Interviewer: The target is the flagellar protein FlgN from Cellvibrionales.

Target sequence: MIPADSHATEPQMLVAALDAELGTLIQVLDMLDIEHEALMGNDPERLEQAVAAKQNAIAAHLKSRSYRESLGLRDSLREQLEAHPTLVNGLRERALNLVTELNDLALQSKNMNARNGKLIAGLKERTNTSLKVLRPEAANITLYGDSGSAENTMGSRLLGSA

Starting minibinder: MKKEILKEIIEALESGDIENYFKQAIKLIFSIEDEKKQDKIKDALFDYQVSGYNVSLDELEKAIEKILDE

Folding the sequences together gives this model.
């Protein structure tokens, strides 16, 4: 069997990338928690701010994931780390612990997002009739607002119209 | 059409072009009239966005293709 990979990246950089990725996922979970509190408080301005902060945290997490993947750590991450030819024992153990923490926080994030989604659906049911009349394209998404104006749906021409 | 936008999403994620990923994801969602399909696609994208390594790009692509074909 030919070796699948060369040793292009220093092992410390791989561990640092996983650590940074974990830090961004912690931020995603924190923003989901803030979103939950805004939903419980029924404060529309707070909720808008929380949704924007959540989207920014998700973007940062995706960028950190992309950086980790650029170092050669892609799919089957646990298997890659266990078989990695240059991770000395201490660094391998640290990296595998980071992967376990990433998995745990990913599950927590999914659960919190699902809970927030139910709260949003309930809020829409109670208050959303007049807003739906004002916004017939309710699927127009302000959750990507930094790529375009988060204003009237009619003004959001494919987000790339500049 | 929708599957071409999906290809752009997968390519953007693979290349680390996160800005383009969000633009294409919004484009895909805007192209869907069925609210249930929109919600399923948003859920699939969210699962990928936070799972890191538990959901591969191939799994994401297949999940969204299945929703589009419903």
């Amino acid at each position: 069997m030919i070796p699948a990979d060369s040793h292009a990246t220093e092992p410390q950089m791989l561990v640092a990338a996983l650590d940074a990725e974990l830090g961004t996922l912690i931020q995603v979970l924190d923003m989901l928690d803030i979103e939950h509190e805004a939903l419980m408080g029924n404060d529309p301005e707070r909720l808008e701010q929380a949704v924007a902060a959540k989207q920014n945290a998700i973007a940062a997490h995706l960028k950190s994931r992309s950086y980790r993947e650029s170092l050669g750590l892609r799919d089957s991450l646990r298997e890659q780390l266990e078989a990695h030819p240059t991770l000395v024992n201490g660094l391998r153990e640290r990296a595998l612990n980071l992967v376990t923490e990433l998995n745990d926080l990913a599950l927590q994030s999914k659960n919190m997002n699902a809970r927030n989604g139910k709260l949003i659906a309930g809020l829409k049911e109670r208050t959303n009739t007049s807003l739906k009349v004002l916004r017939p394209e309710a699927a127009n998404i302000t959750l990507y607002g930094d790529s375009g104006s988060a204003e009237n749906t009619m003004g959001s021409r494919l987000l790339g119209s500049a | 059409m929708k599957k071409e936008i999906l290809k752009e999403i997968i390519e953007a994620l693979e290349s680390g072009d996160i800005e383009n990923y969000f633009k294409q994801a919004i484009k895909l969602i805007f192209s869907i009239e069925d609210e249930k399909k929109q919600d399923k696609i948003k859920d699939a994208l969210f699962d990928y966005q936070v799972s890191g390594y538990n959901v591969s790009l191939d799994e994401l692509e297949k999940a969204i293709e299945k929703i589009l074909d419903e």

Designer: All structures and outcomes here are computed predictions, not measurements.

Interviewer: The first trial is D47E. What happens?

Designer: Predicted binding is about the same, so the starting design stays. Asp47, in the binder's third helix, lies against target Lys110, and the longer glutamate forms a salt bridge with it. The binder also shifts, parting its Phe22 from target Leu62, which may offset the new charge pair.

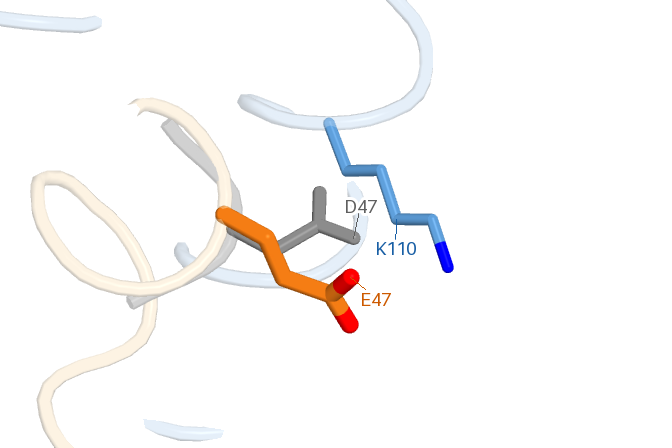
D47E beside target Lys110, with the old side chain in gray, the new one in orange and target residues in blue. In every panel, a dashed line is a polar contact in that particular model; the discussion ignores those that don't recur across predictions.

Interviewer: What about F22M with I26A, in the second helix?

Designer: This design is predicted to bind more tightly and becomes the running best. Phe22 rested on target Ile58, Ala59 and Leu62, whereas Met22 meets Gln55 and Ala59. Ile26 had no lasting contact, and Ala26 just grazes target Leu143. Flexible methionine may fit this surface more easily than a rigid ring, but neither swap can be credited alone.

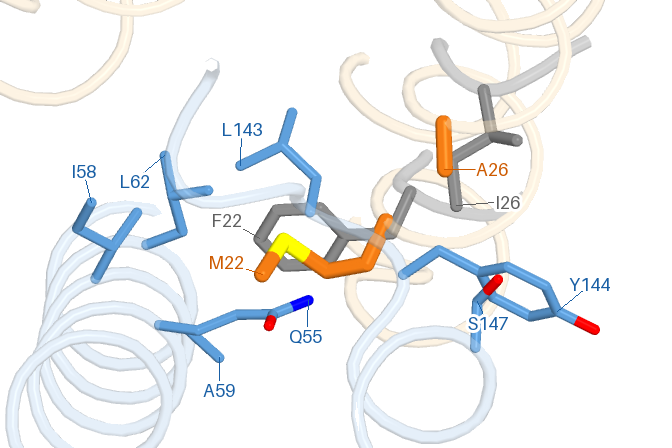
F22M and I26A with target Gln55, Ile58, Ala59, Leu62 and Leu143.

Interviewer: How does Q49L do on that background?

Designer: The predicted effect is negative, so Gln49 stays. From the third helix, glutamine reaches target Ile58 and Leu62, while leucine keeps only Leu62. Binder Phe46 picks up target Val28 and Leu32 in the shifted pose, apparently without compensating. Even beside hydrophobic residues, shape and reach may matter more than greasiness.

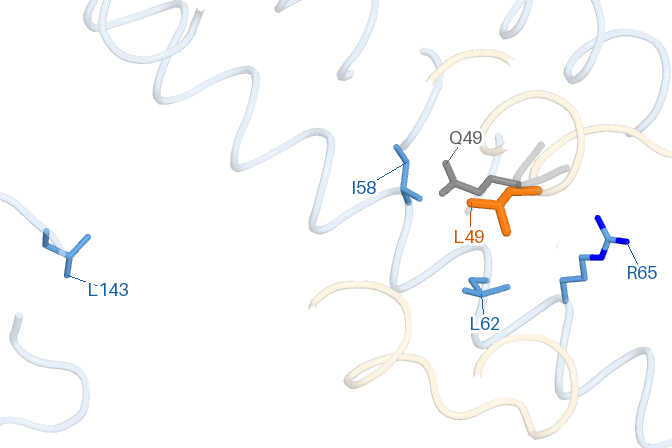
Q49L with target Ile58, Leu62 and Arg65.

Interviewer: And Q38K together with N54I?

Designer: Predicted binding hardly changes, and neither is kept. Position 38, in the third helix, finds no stable partner either way, and loop position 54 only brushes target Asn103 before and after. Binder Glu35 loses its salt bridge to target Lys124, and binder Gly52 its backbone hydrogen bond to target Arg65, at no evident cost.

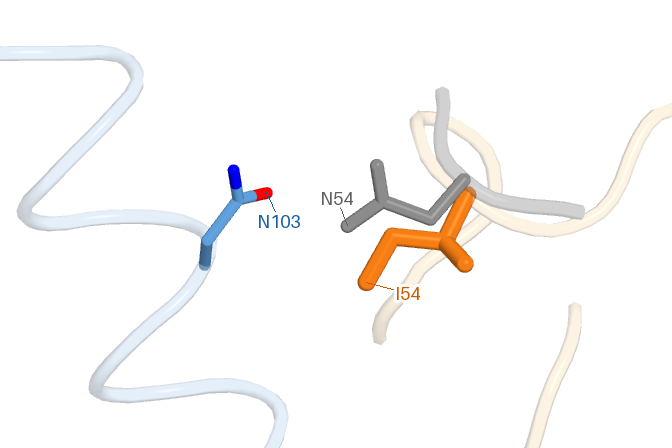
N54I beside target Asn103.

Interviewer: What comes of A25E plus Y48F?

Designer: The pair is predicted to bind far more weakly and is dropped. Tyr48, in the third helix, lies against target Arg65 and hydrogen-bonds to it through both backbone and side chain. Phenylalanine lacks the hydroxyl and loses the side-chain bond. The binder's Glu35 salt bridge goes too, as does its Gln49 contact with target Ile58. Position 25 has no regular target contact, but a larger, charged residue could disturb the second helix, so either swap may be responsible.

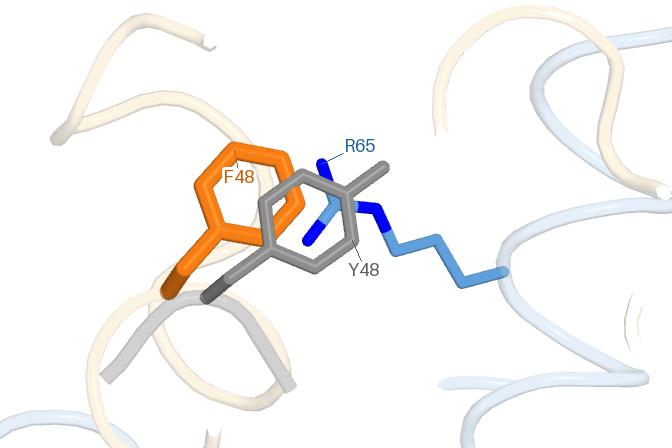
Y48F beside target Arg65.

Interviewer: How about I18Q with M22K?

Designer: The predicted effect is strongly negative, and the running best stands. Ile18, in the second helix, nestles against target Ala59, Leu62 and Lys63. Glutamine keeps Leu62 and hydrogen-bonds to the Ala59 backbone, while Lys22 leaves target Gln55 and Ala59 for Leu159. Together, the polar replacements probably give up more nonpolar packing than new hydrogen bonds repay.

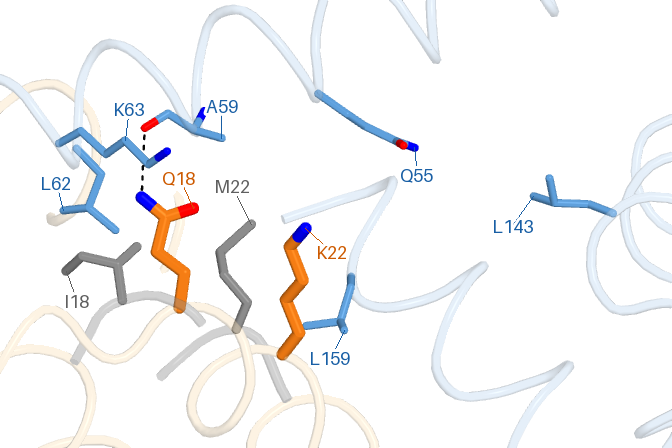
I18Q and M22K with target Gln55, Ala59, Leu62, Lys63 and Leu159.

Interviewer: What does S51G do, in the loop after the third helix?

Designer: It is neutral for predicted binding, so serine stays. Ser51 skims target Arg65, Ala106 and Lys110, and glycine skims only the first two. Binder Tyr53 gains packing and a hydrogen bond with target Glu21, while binder Tyr48 loses its side-chain bond to Arg65, possibly an even trade.

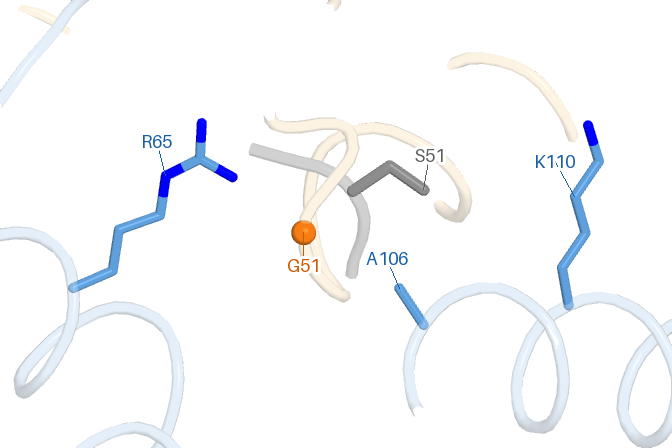
S51G with target Arg65, Ala106 and Lys110.

Interviewer: Next, I18E and F46L?

Designer: Binding is predicted to be far weaker, and both are discarded. Phe46, in the third helix, sat against target Ile58, Ser109 and Asn113. The variant cannot be placed reliably, so its contacts are unknown. Putting a charge at the nonpolar Ile18 site while shrinking Phe46 plausibly loosens both helices' hold.

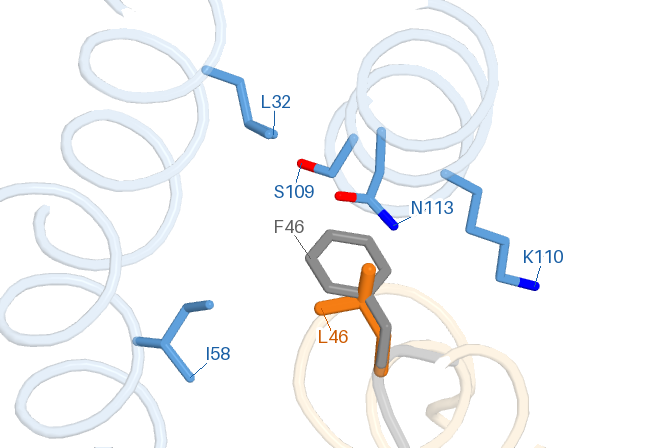
F46L, laid onto the earlier design's pose, with target Leu32, Ile58, Ser109 and Asn113.

Interviewer: What about K42H combined with Y48S?

Designer: It is predicted to bind much more weakly and is set aside. His42, in the third helix, grazes target Asn113, where lysine had no settled partner. Little Ser48 retains only a faint touch on target Arg65, losing tyrosine's packing and hydrogen bonds, and binder Gly52 lets go of that arginine too. That loss is a likely cause, though the swaps are not separated.

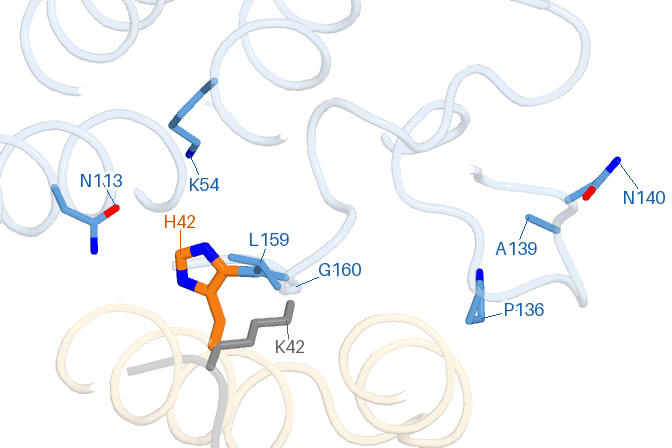
K42H with target residues including Lys54 and Asn113.

Interviewer: And I29A on its own?

Designer: There is little predicted effect, and it is not carried forward. Neither side chain at this second-helix position consistently reaches the target, which may explain the tolerance. Binder Met22 gains a contact with target Ile58, without apparent benefit.

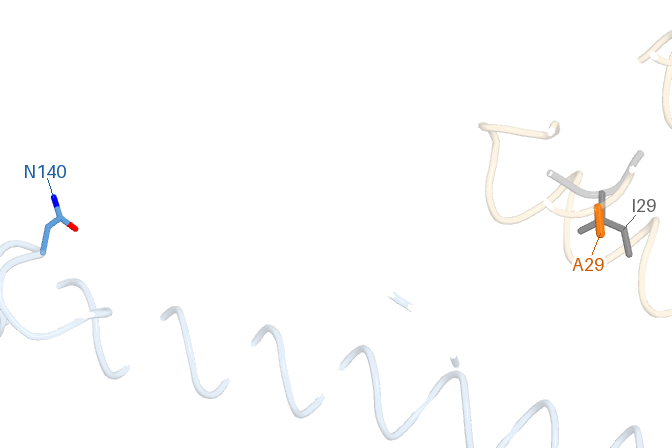
I29A with target Asn140.

Interviewer: How do I18D and M22P fare?

Designer: They are predicted to bind far more weakly, so Ile18 and Met22 remain. No trustworthy pose emerges to show what replaces their packing around target Ala59. Aspartate brings charge to a largely nonpolar patch, and proline tends to break helices, so either could contribute.

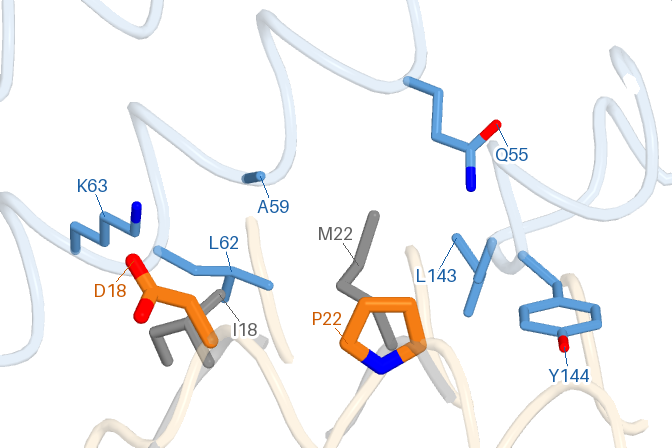
I18D and M22P, laid onto the earlier design's pose, with target Gln55, Ala59, Leu62 and Lys63.

Interviewer: What happens with F46T and Q49I?

Designer: Predicted binding is roughly level, and the running best is unchanged. The binder docks differently, though. Thr46 leaves phenylalanine's site to lie against target Tyr144 and hydrogen-bond to the Gly145 backbone, while Ile49 keeps target Ile58 but loses Leu62. The new arrangement may compensate for the missing ring, so this says little about threonine in the earlier pose.

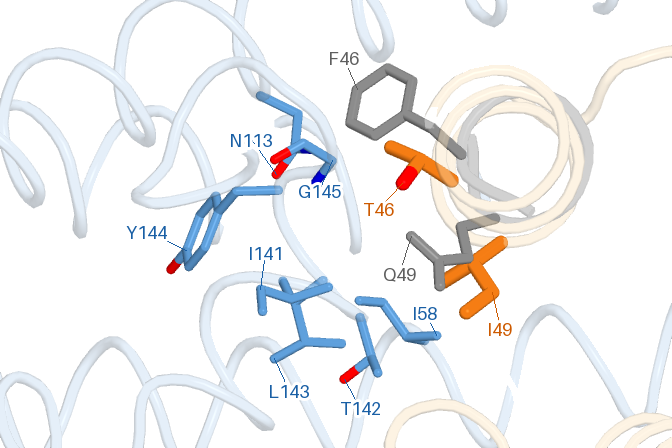
F46T and Q49I, with the old binder laid onto the new pose, near target Ile58, Tyr144 and Gly145.

Interviewer: Suppose D47E is paired with V50L?

Designer: The predicted effect is negative, and neither is adopted. Val50, in the third helix, fits against target Leu25, Ser109 and Lys110, whereas leucine meets Val28 instead. Glu47 keeps a salt bridge to Lys110 that aspartate also makes in the running best. Elsewhere, binder Phe46 loses target Ser109, and binder Tyr48 a hydrogen bond to target Arg65. Since D47E alone was neutral in the starting design, leucine's extra bulk is the likelier cause.

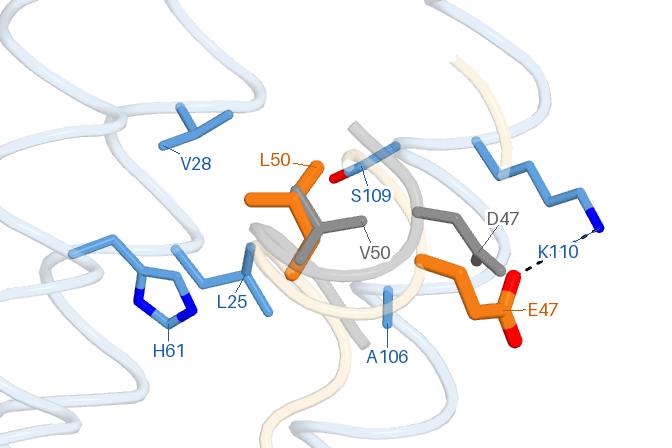
V50L and D47E with target Leu25, Val28, Ser109 and Lys110.

Interviewer: What does F30N change?

Designer: Very little in predicted binding, so Phe30 stays. This second-helix ring leans on target Tyr144, and asparagine has no persistent contact. That aromatic pairing appears dispensable.

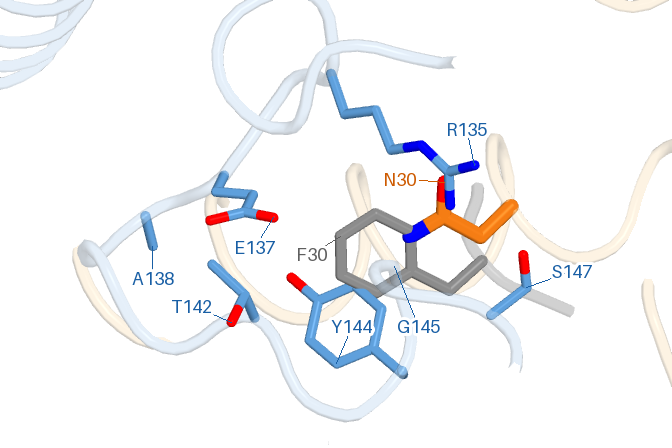
F30N with target Tyr144 and its neighbours.

Interviewer: And Q38R with K42Y?

Designer: The predicted effect is positive, making this the running best. Neither old residue held the target steadily. Now Tyr42 hydrogen-bonds to target Lys54 and rests against Arg157, while Arg38 brushes target Leu159 and Gly160. Binder Asp43 also gains a hydrogen bond to target Asn113, and binder Phe46 regains target Leu32. Tyrosine's ring and hydroxyl seem suited to these long, basic side chains, but its contribution is not isolated.

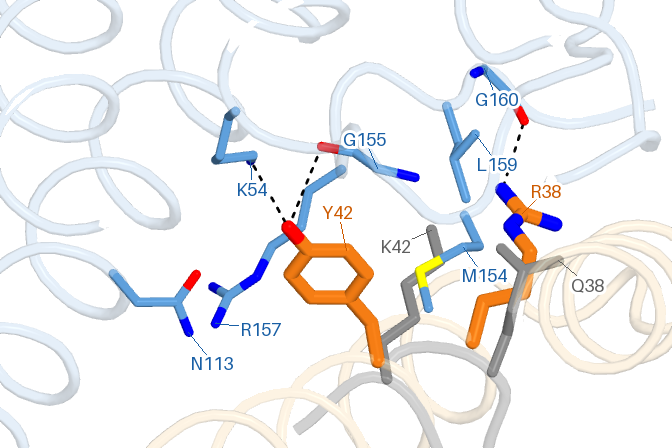
Q38R and K42Y with target Lys54, Arg157, Leu159 and Gly160.

Interviewer: From there, what about F46L with D47E?

Designer: Much weaker binding is predicted, and the pair is dropped. Phe46 spanned target Leu32, Ile58, Ser109 and Asn113, and Asp47 lay against target Lys110. The variant's placement is too uncertain to read. D47E was tolerated alone earlier, and both designs containing F46L fall sharply, which suggests leucine cannot fill the ring's place.

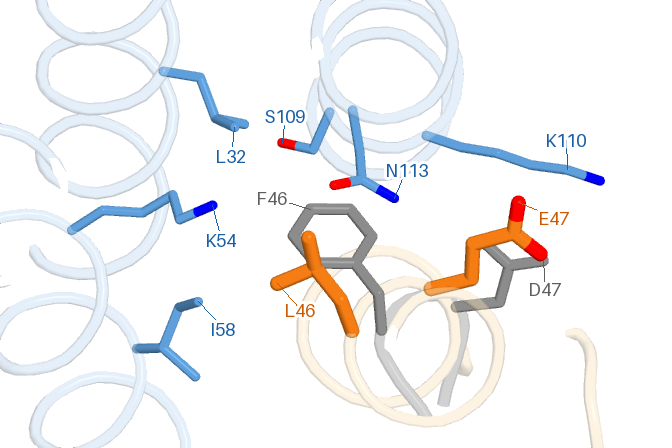
F46L and D47E with target Leu32, Ile58, Ser109, Lys110 and Asn113.

Interviewer: How does Q49E turn out?

Designer: It is predicted to bind more tightly and becomes the running best. Glutamate touches target Ile58 and Leu62 just as glutamine did, so the contacts do not explain the gain. It preserves glutamine's shape, unlike leucine, and its charge might suit the lysines and arginines on this face of the target.

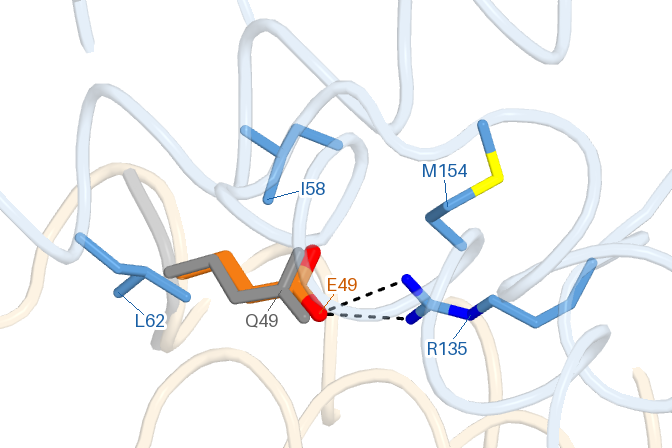
Q49E with target Ile58, Leu62, Arg135 and Met154.

Interviewer: And D39E with S56T?

Designer: Predicted binding is essentially unchanged, so neither is kept. In the third helix, Glu39 just reaches target Gly117, where aspartate had no regular partner, and loop position 56 stays unengaged. Binder Tyr53 trades target Leu102 for Val99, one nonpolar contact for another.

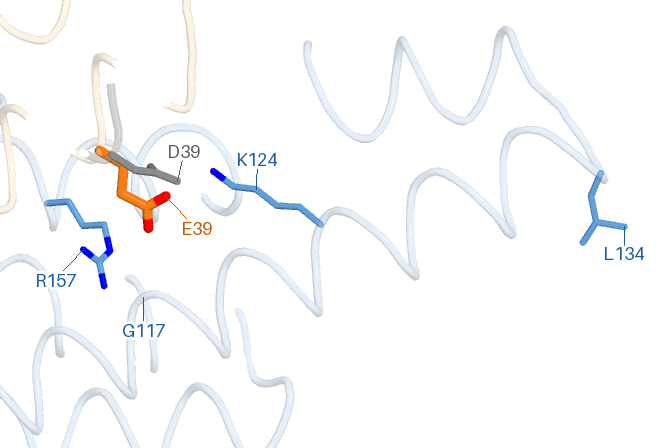
D39E with target Gly117 and Lys124.

Interviewer: Which design is best overall?

Designer: The one carrying F22M, I26A, Q38R, K42Y and Q49E. It is predicted to bind far more tightly than the start, with a confidently modelled interface.

Final sequence: MKKEILKEIIEALESGDIENYMKQAAKLIFSIEDEKKRDKIYDALFDYEVSGYNVSLDELEKAIEKILDE

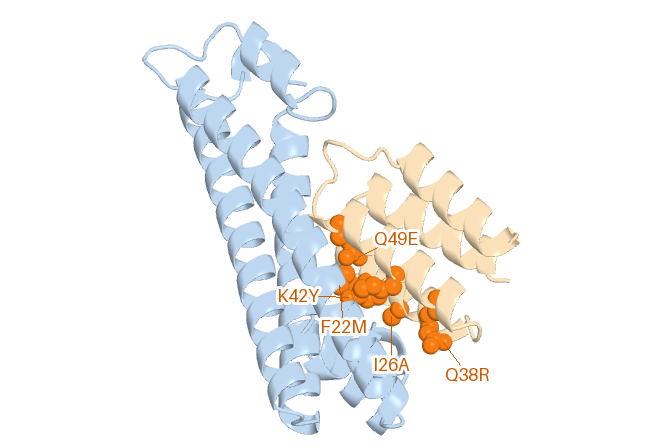
The final complex, with the target in pale blue, the binder in pale orange and side chains that differ from the start as orange spheres.

Interviewer: So what does this target want from a binder?

Designer: The predictions favor nonpolar packing along its helices. Binder Ile18, Tyr21 and Met22 cover the patch around target Ala59 and Leu62. In this pose, they favor an aromatic ring at binder position 46, between target Leu32, Ile58 and Asn113, and a compact valine at 50, against target Leu25. Binder Tyr53 adds packing on target Leu77 and Leu102.

Around that core, they favor polar partners: binder Tyr48 and the Gly52 backbone for target Arg65, binder Tyr42 for target Lys54, binder Asp43 for target Asn113, and binder Glu35 for target Lys124. Glutamate at 49 is the only gain traced to a single swap. Binder Arg38 arrived alongside Tyr42 and sits near the like charge of Lys124, so its own value is uncertain.

The predictions disfavor leucine at binder position 49. On the less direct evidence of paired swaps, they also disfavor leucine at 46 or 50, polar or charged residues at 18, lysine or proline at 22, and trimming Tyr48 to phenylalanine or serine.